# Side-chain swaps in a nanobody against FK506-binding protein 1

The surface this nanobody covers is a hydrophobic pocket lined with aromatic side chains, together with the strands and loops around its rim, where a few charged residues sit. The target is a fungal (leotiomyceta) FK506-binding protein 1, possibly just one domain of it.

Target sequence: MGVEKTIITQGSGPSPQVGQKVTMEYTGWLQKEDGTKGDQFDTSVGRGDFVVNIGVGQVIKGWDEGVTQMKLGEKATLHISPDYGYGPRGFPGAIPPNSTLIFDVELKKIG

Starting nanobody: QVQLVESGGGLVQPGRSLRLSCAASGYDISDKSVAWYRQAPGKQRELVASINMGGSTYYADSVKGRFTISRDNGKNTVYLQMNSLKPEDTAVYYCNVVLFNYWGQGTQVTVSS

Predicted starting complex, target first:
Amino acid sequence: MGVEKTIITQGSGPSPQVGQKVTMEYTGWLQKEDGTKGDQFDTSVGRGDFVVNIGVGQVIKGWDEGVTQMKLGEKATLHISPDYGYGPRGFPGAIPPNSTLIFDVELKKIG
Amino acid sequence: QVQLVESGGGLVQPGRSLRLSCAASGYDISDKSVAWYRQAPGKQRELVASINMGGSTYYADSVKGRFTISRDNGKNTVYLQMNSLKPEDTAVYYCNVVLFNYWGQGTQVTVSS
Repeated sequence: MGVEKTIITQGSGPSPQVGQKVTMEYTGWLQKEDGTKGDQFDTSVGRGDFVVNIGVGQVIKGWDEGVTQMKLGEKATLHISPDYGYGPRGFPGAIPPNSTLIFDVELKKIG
Repeated sequence: QVQLVESGGGLVQPGRSLRLSCAASGYDISDKSVAWYRQAPGKQRELVASINMGGSTYYADSVKGRFTISRDNGKNTVYLQMNSLKPEDTAVYYCNVVLFNYWGQGTQVTVSS
């Protein structure tokens, strides 16, 4: 599985359908070799929430697959393998080649 | 809606300079990792330069010493200063932001006599 989701706080609402707009709070880290959070490479905290259409390739594949499994109000951790992230290319200067990513995410709004 | 708009391209003679802009709307890119790429006809898109959260910069060998990436606090914009332009720099230039998998229309740079 290219993305593994672990629930931090259960949601109780619906899950977003493919193509729906979602409003997210998130922080992203590089995963260290021991599986723990390493360097932070991105966050929405303190900057207003991130709004995107999910499931349609506007974000990395691990988000498209992971976020569509979340329920409204849910907070979760996503572990995203390189092939569902930035692959062998990475994001030069921020994400090395073949990086596994860890995101803490909250699905705050659908639509 | 999030949009990235590239601008500043044009037709210039070798040795001249251009400054490209990547302006974001609907999304704050002030301390995000941002990269410039280019794609020449018949070639794959290649990295040109990047700037990360901490402000550290990276450059492709082919542009190092000639191009400078920077950002402007308050304008939500990232720049690529291109000096000493060569015909080999001819391409469509695109910017891209970490996490958000959006590619705009780009801006054409043509370097020829």

All structures and binding effects here are model predictions, and none is an experimental finding. Numbering runs sequentially along each chain, with no antibody scheme. In each round, a script makes swaps in the nanobody that is best so far, the incumbent, and the result is compared with it.

## Round 1: Y to Q at position 58

Predicted binding is essentially unchanged, so the incumbent stays. The binder's Y58, in CDR2, rests on target G93, while glutamine only grazes P92 and G93. Binder S50 picks up packing against P92, which may compensate.

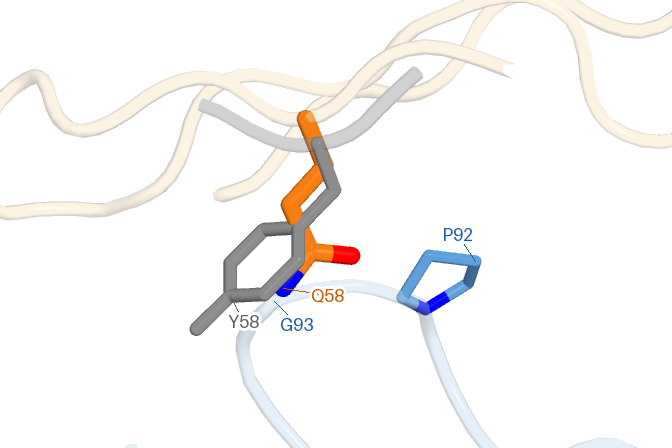
Y to Q at position 58 near target P92 and G93, with the old side chain gray, the new one orange and target residues blue. Only one of the repeated predictions is pictured each time, with dashes for its possible hydrogen bonds; some don't hold up in repeat predictions, and the text doesn't count them.

## Round 2: K to N at position 32

This swap makes predicted binding much weaker and is dropped. The CDR1 lysine forms a salt bridge with target D42 and a hydrogen bond to the T43 backbone. The variant cannot be placed reliably, plausibly because asparagine is too short and lacks the charge.

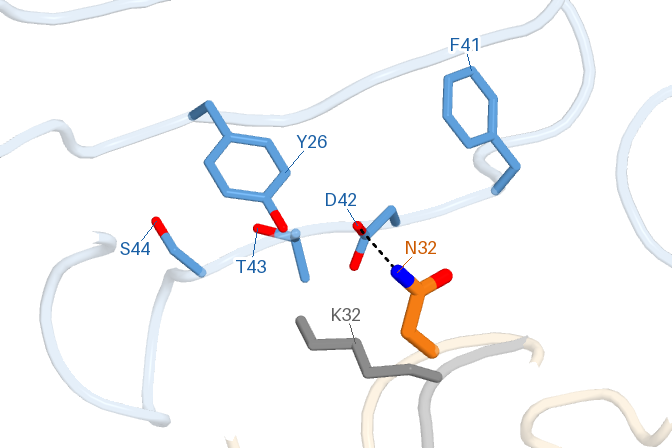
K to N at position 32, with target D42 and T43.

## Round 3: S to A at position 33

Predicted affinity is higher, and the variant becomes the incumbent. Both residues lie against target F91, so the contacts alone don't explain the gain. A methyl group may suit that aromatic ring better than a hydroxyl, which is costly to bury.

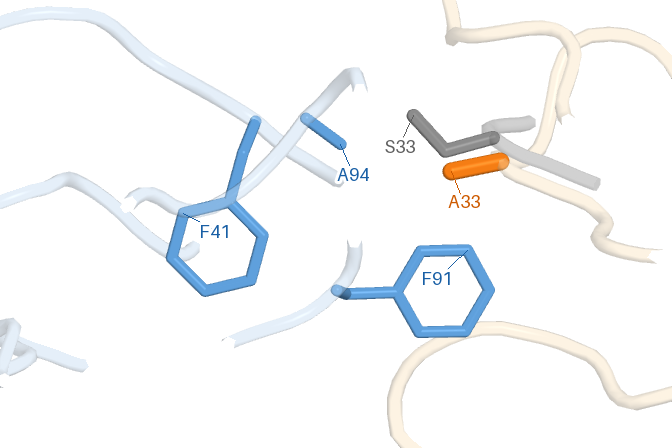
S to A at position 33, with target F41, F91 and A94.

## Round 4: S to G at position 56, N to S at position 101

The pair gives stronger predicted binding, and both swaps carry forward. Position 56, in CDR2, has no lasting target contact either way. In CDR3, serine keeps asparagine's backbone hydrogen bond to target Q58 and its packing on V59, and adds hydrogen bonds to the V59 and I60 backbones. Binder D31 loses packing on target R47, and binder K32 its bond to T43. The new bonds could explain the gain, but neither swap is tested alone.

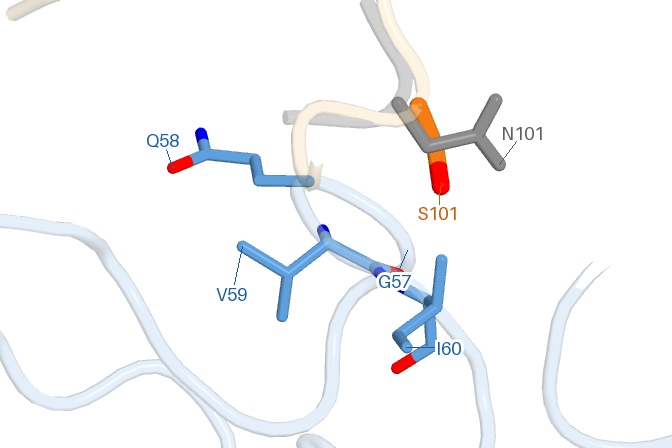
N to S at position 101, with target Q58, V59 and I60.

## Round 5: L to F at position 99

Predicted affinity is far lower, and leucine stays. This CDR3 residue fills the pocket, touching target Y26, F50, V59, I60, W63 and F103, while its backbone hydrogen bonds to I60 and Y86. No trustworthy complex emerges with phenylalanine, whose rigid ring is probably too bulky.

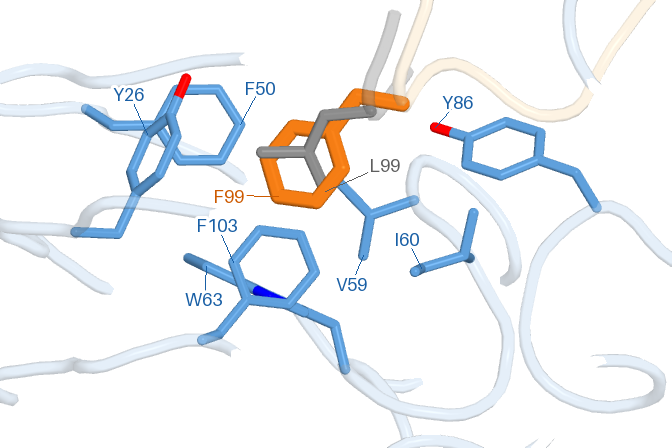
L to F at position 99, among target Y26, F50, W63 and F103.

## Round 6: N to Y at position 52, L to F at position 99

Together these leave predicted binding much weaker, and neither is kept. Binder N52, in CDR2, hydrogen bonds to the target's G93 backbone. The variant has no dependable pose, but the phenylalanine does that alone, so we learn little about the tyrosine.

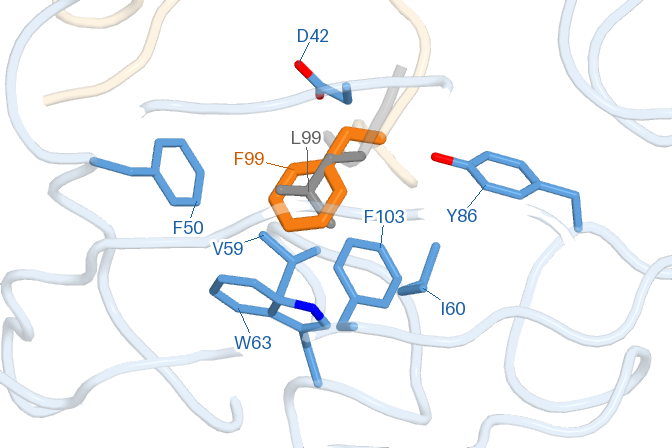
L to F at position 99, with target I60, W63 and Y86.

## Round 7: Y to H at position 27, L to N at position 99

With both swaps, predicted affinity is lower, and the incumbent holds. Histidine in CDR1 still meets target F50, as tyrosine does. Asparagine keeps the backbone bond to Y86 but loses the I60 bond and all of leucine's pocket packing. A polar amide in a greasy cavity is the likelier culprit, though it isn't isolated.

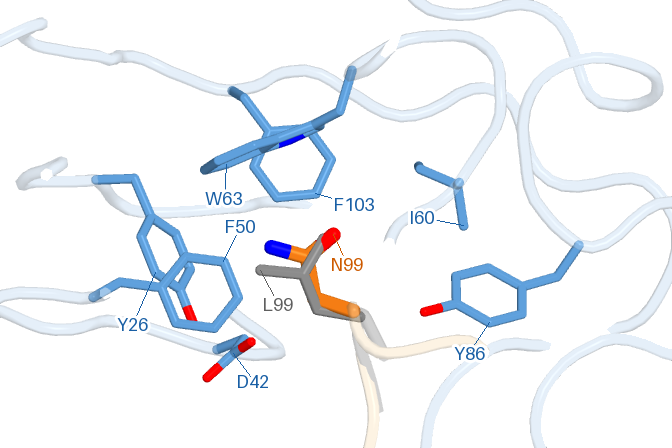
L to N at position 99, with target F50, W63 and Y86.

## Round 8: Y to D at position 27

Much weaker predicted binding rules this swap out. Aspartate still touches target F50, so no lost contact explains the drop. Presumably a small, charged carboxylate is a poorer partner for that ring than tyrosine's broad face.

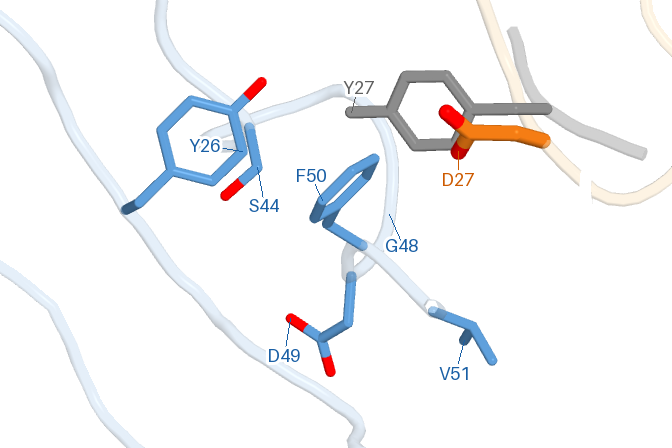
Y to D at position 27, with target Y26, D49 and F50.

## Round 9: V to F at position 34, V to Y at position 98

Predicted affinity is far lower, and both are discarded. Binder V34 only brushes target F91, whereas V98, in CDR3, nestles among target F41, D42, Y86 and F91. The model finds no convincing pose. Either ring could be too large, at the interface or within the nanobody's own fold.

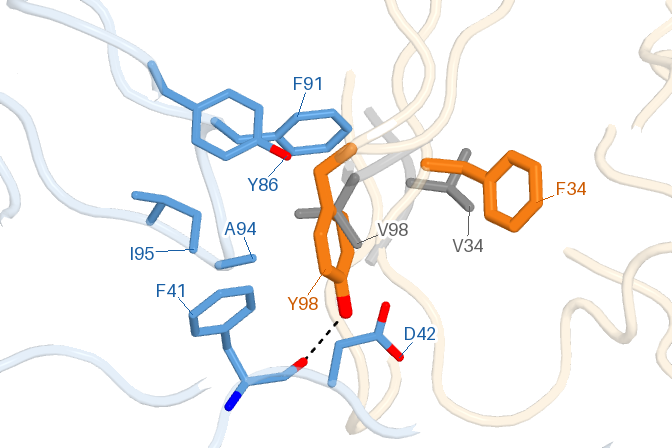
V to F at position 34 and V to Y at position 98, with target F41, Y86 and F91.

## Round 10: L to I at position 99

Even this isomer gives weaker predicted binding, so leucine remains. Isoleucine keeps target F50, W63, F103 and the Y86 bond, but loses Y26, V59 and I60. Binder K32 also trades a hydrogen bond to target Y26 for one to T43. Branching closer to the backbone seems to fit the pocket less well.

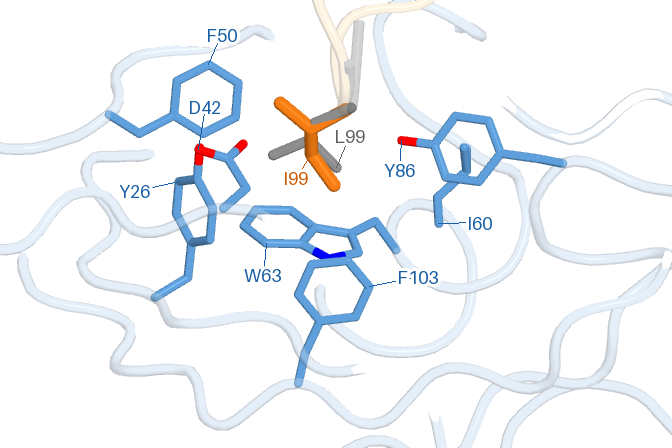
L to I at position 99, with target Y26, F50, I60 and W63.

## Round 11: Y to I at position 58, V to I at position 98

Predicted affinity is about level, and the incumbent stays. Position 58 shifts its contact from target P92 to G93. Position 98 keeps target F41, D42 and F91 and exchanges Y86 for I95, while binder L99 loses target V59. The extra carbon appears tolerated, though the swaps could offset each other.

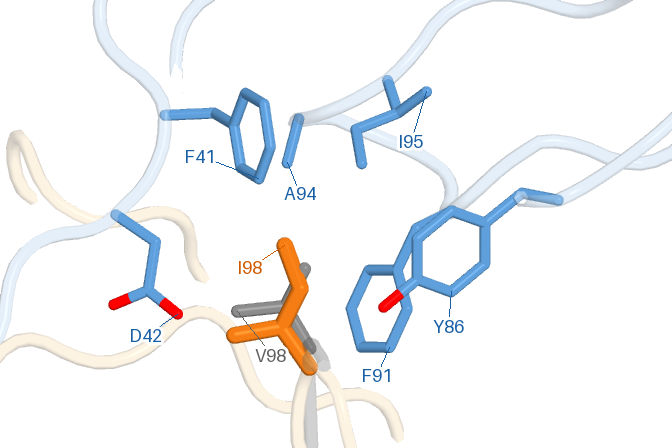
V to I at position 98, with target F41, Y86, F91 and I95.

## Round 12: A to M at position 33

Here predicted binding is much weaker, and alanine stays. The methionine variant cannot be positioned with confidence. Alanine already touches target F91, so there is probably no room for a long side chain, even a nonpolar one.

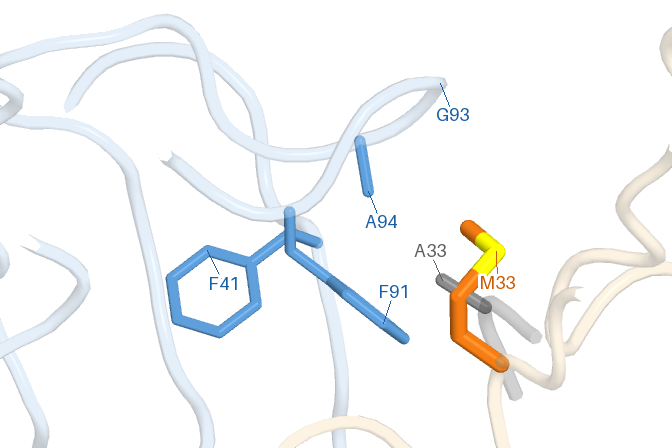
A to M at position 33, with target F41, F91 and A94.

## Round 13: A to I at position 33, S to K at position 101

The combination has far lower predicted affinity and is dropped. No reliable pose is found. Isoleucine may crowd target F91, and lysine lacks the short hydroxyl that suits the V59 and I60 backbones. Their effects can't be separated.

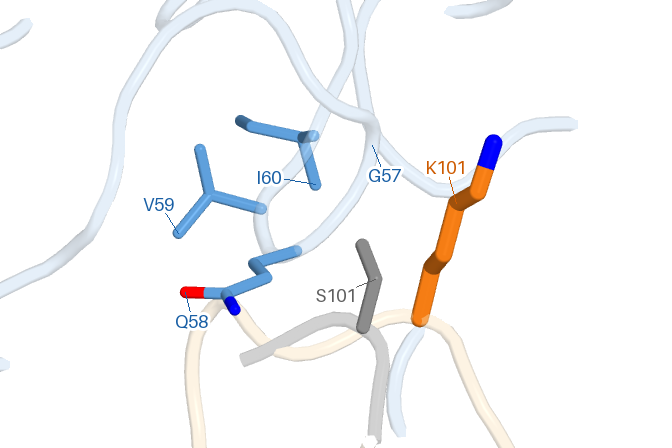
S to K at position 101, with target Q58, V59 and I60.

## Round 14: D to N at position 31

Predicted binding is stronger, making this the new incumbent. The CDR1 aspartate forms a salt bridge with target R47, whereas asparagine has no persistent contact. Binder D28 and K32 now lie against R47, although K32 brings a like charge close. These contacts don't clearly explain the gain; an exposed salt bridge may simply be worth little.

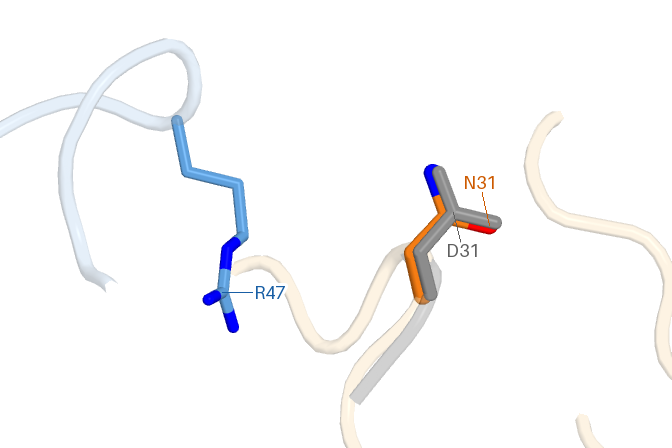
D to N at position 31, with target R47.

## Round 15: S to D at position 101

Predicted affinity hardly moves, so serine stays. Aspartate retains the bond to target Q58 and the packing on V59, but loses the V59 and I60 hydrogen bonds. Binder Y37 gains one to target R89. Either that compensates, or serine's bonds matter less than they appear to.

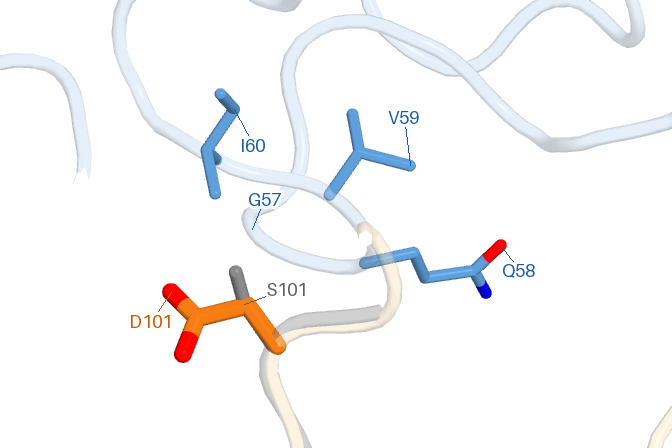
S to D at position 101, with target Q58, V59 and I60.

## Round 16: F to I at position 100

There is no real change in predicted binding, and the incumbent holds. Both side chains lean on target F50 from CDR3, suggesting that a nonpolar group is enough here without a ring.

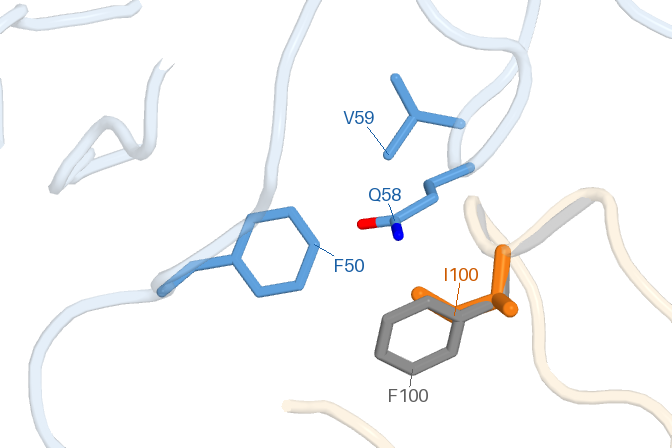
F to I at position 100, with target F50, Q58 and V59.

## Round 17: A to R at position 33, Y to G at position 102

Predicted binding is much weaker, and neither swap survives. The variant has no credible pose. Arginine would put bulk and charge against target F91, while glycine removes the CDR3 ring that rests on target Q58. Either could be responsible.

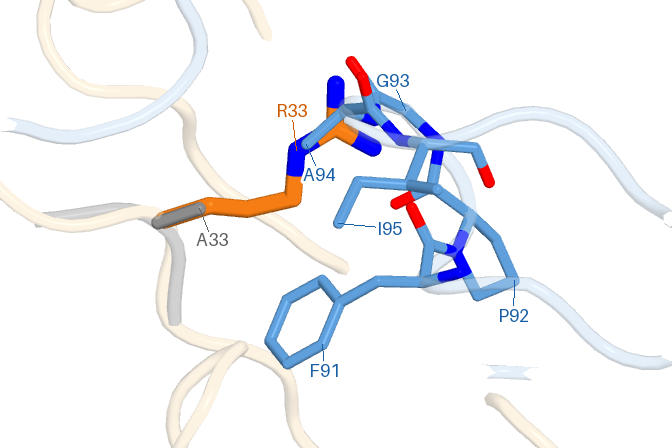
A to R at position 33, overlaid on the incumbent's pose, with target F91, G93 and A94.

## The final design

The best design is the incumbent from round 14. It carries D to N at position 31, S to A at position 33, S to G at position 56 and N to S at position 101. Its predicted binding is much stronger than the starting nanobody's, and its interface is modelled with confidence.

Final nanobody: QVQLVESGGGLVQPGRSLRLSCAASGYDISNKAVAWYRQAPGKQRELVASINMGGGTYYADSVKGRFTISRDNGKNTVYLQMNSLKPEDTAVYYCNVVLFSYWGQGTQVTVSS

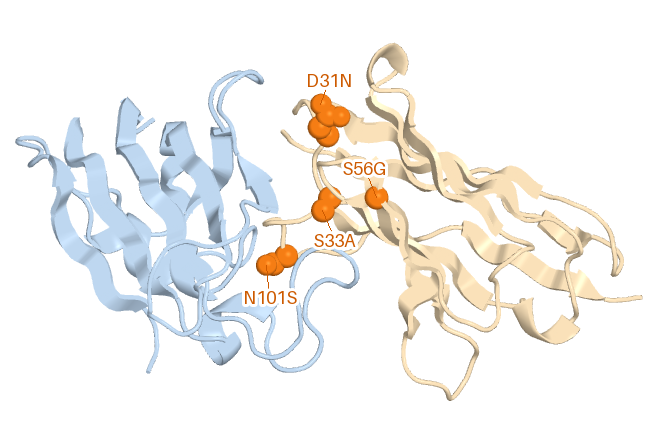
The whole final complex, with the target pale blue, the binder pale orange and the changed side chains as orange spheres.

## What this target wants from a binder

The predictions favor leucine at binder position 99 to fill the pocket, with valine or possibly isoleucine beside it at 98. They favor lysine at 32 for target D42, tyrosine at 27 against target F50, and tiny, nonpolar alanine at 33 against target F91.

Small polar residues suit binder position 101, and neutral asparagine is preferred to aspartate at 31. Positions 58 and 100 look forgiving.

By the same predictions, avoid bulk at 33, aspartate at 27, losing the lysine at 32, and changing the size or branching of the leucine at 99.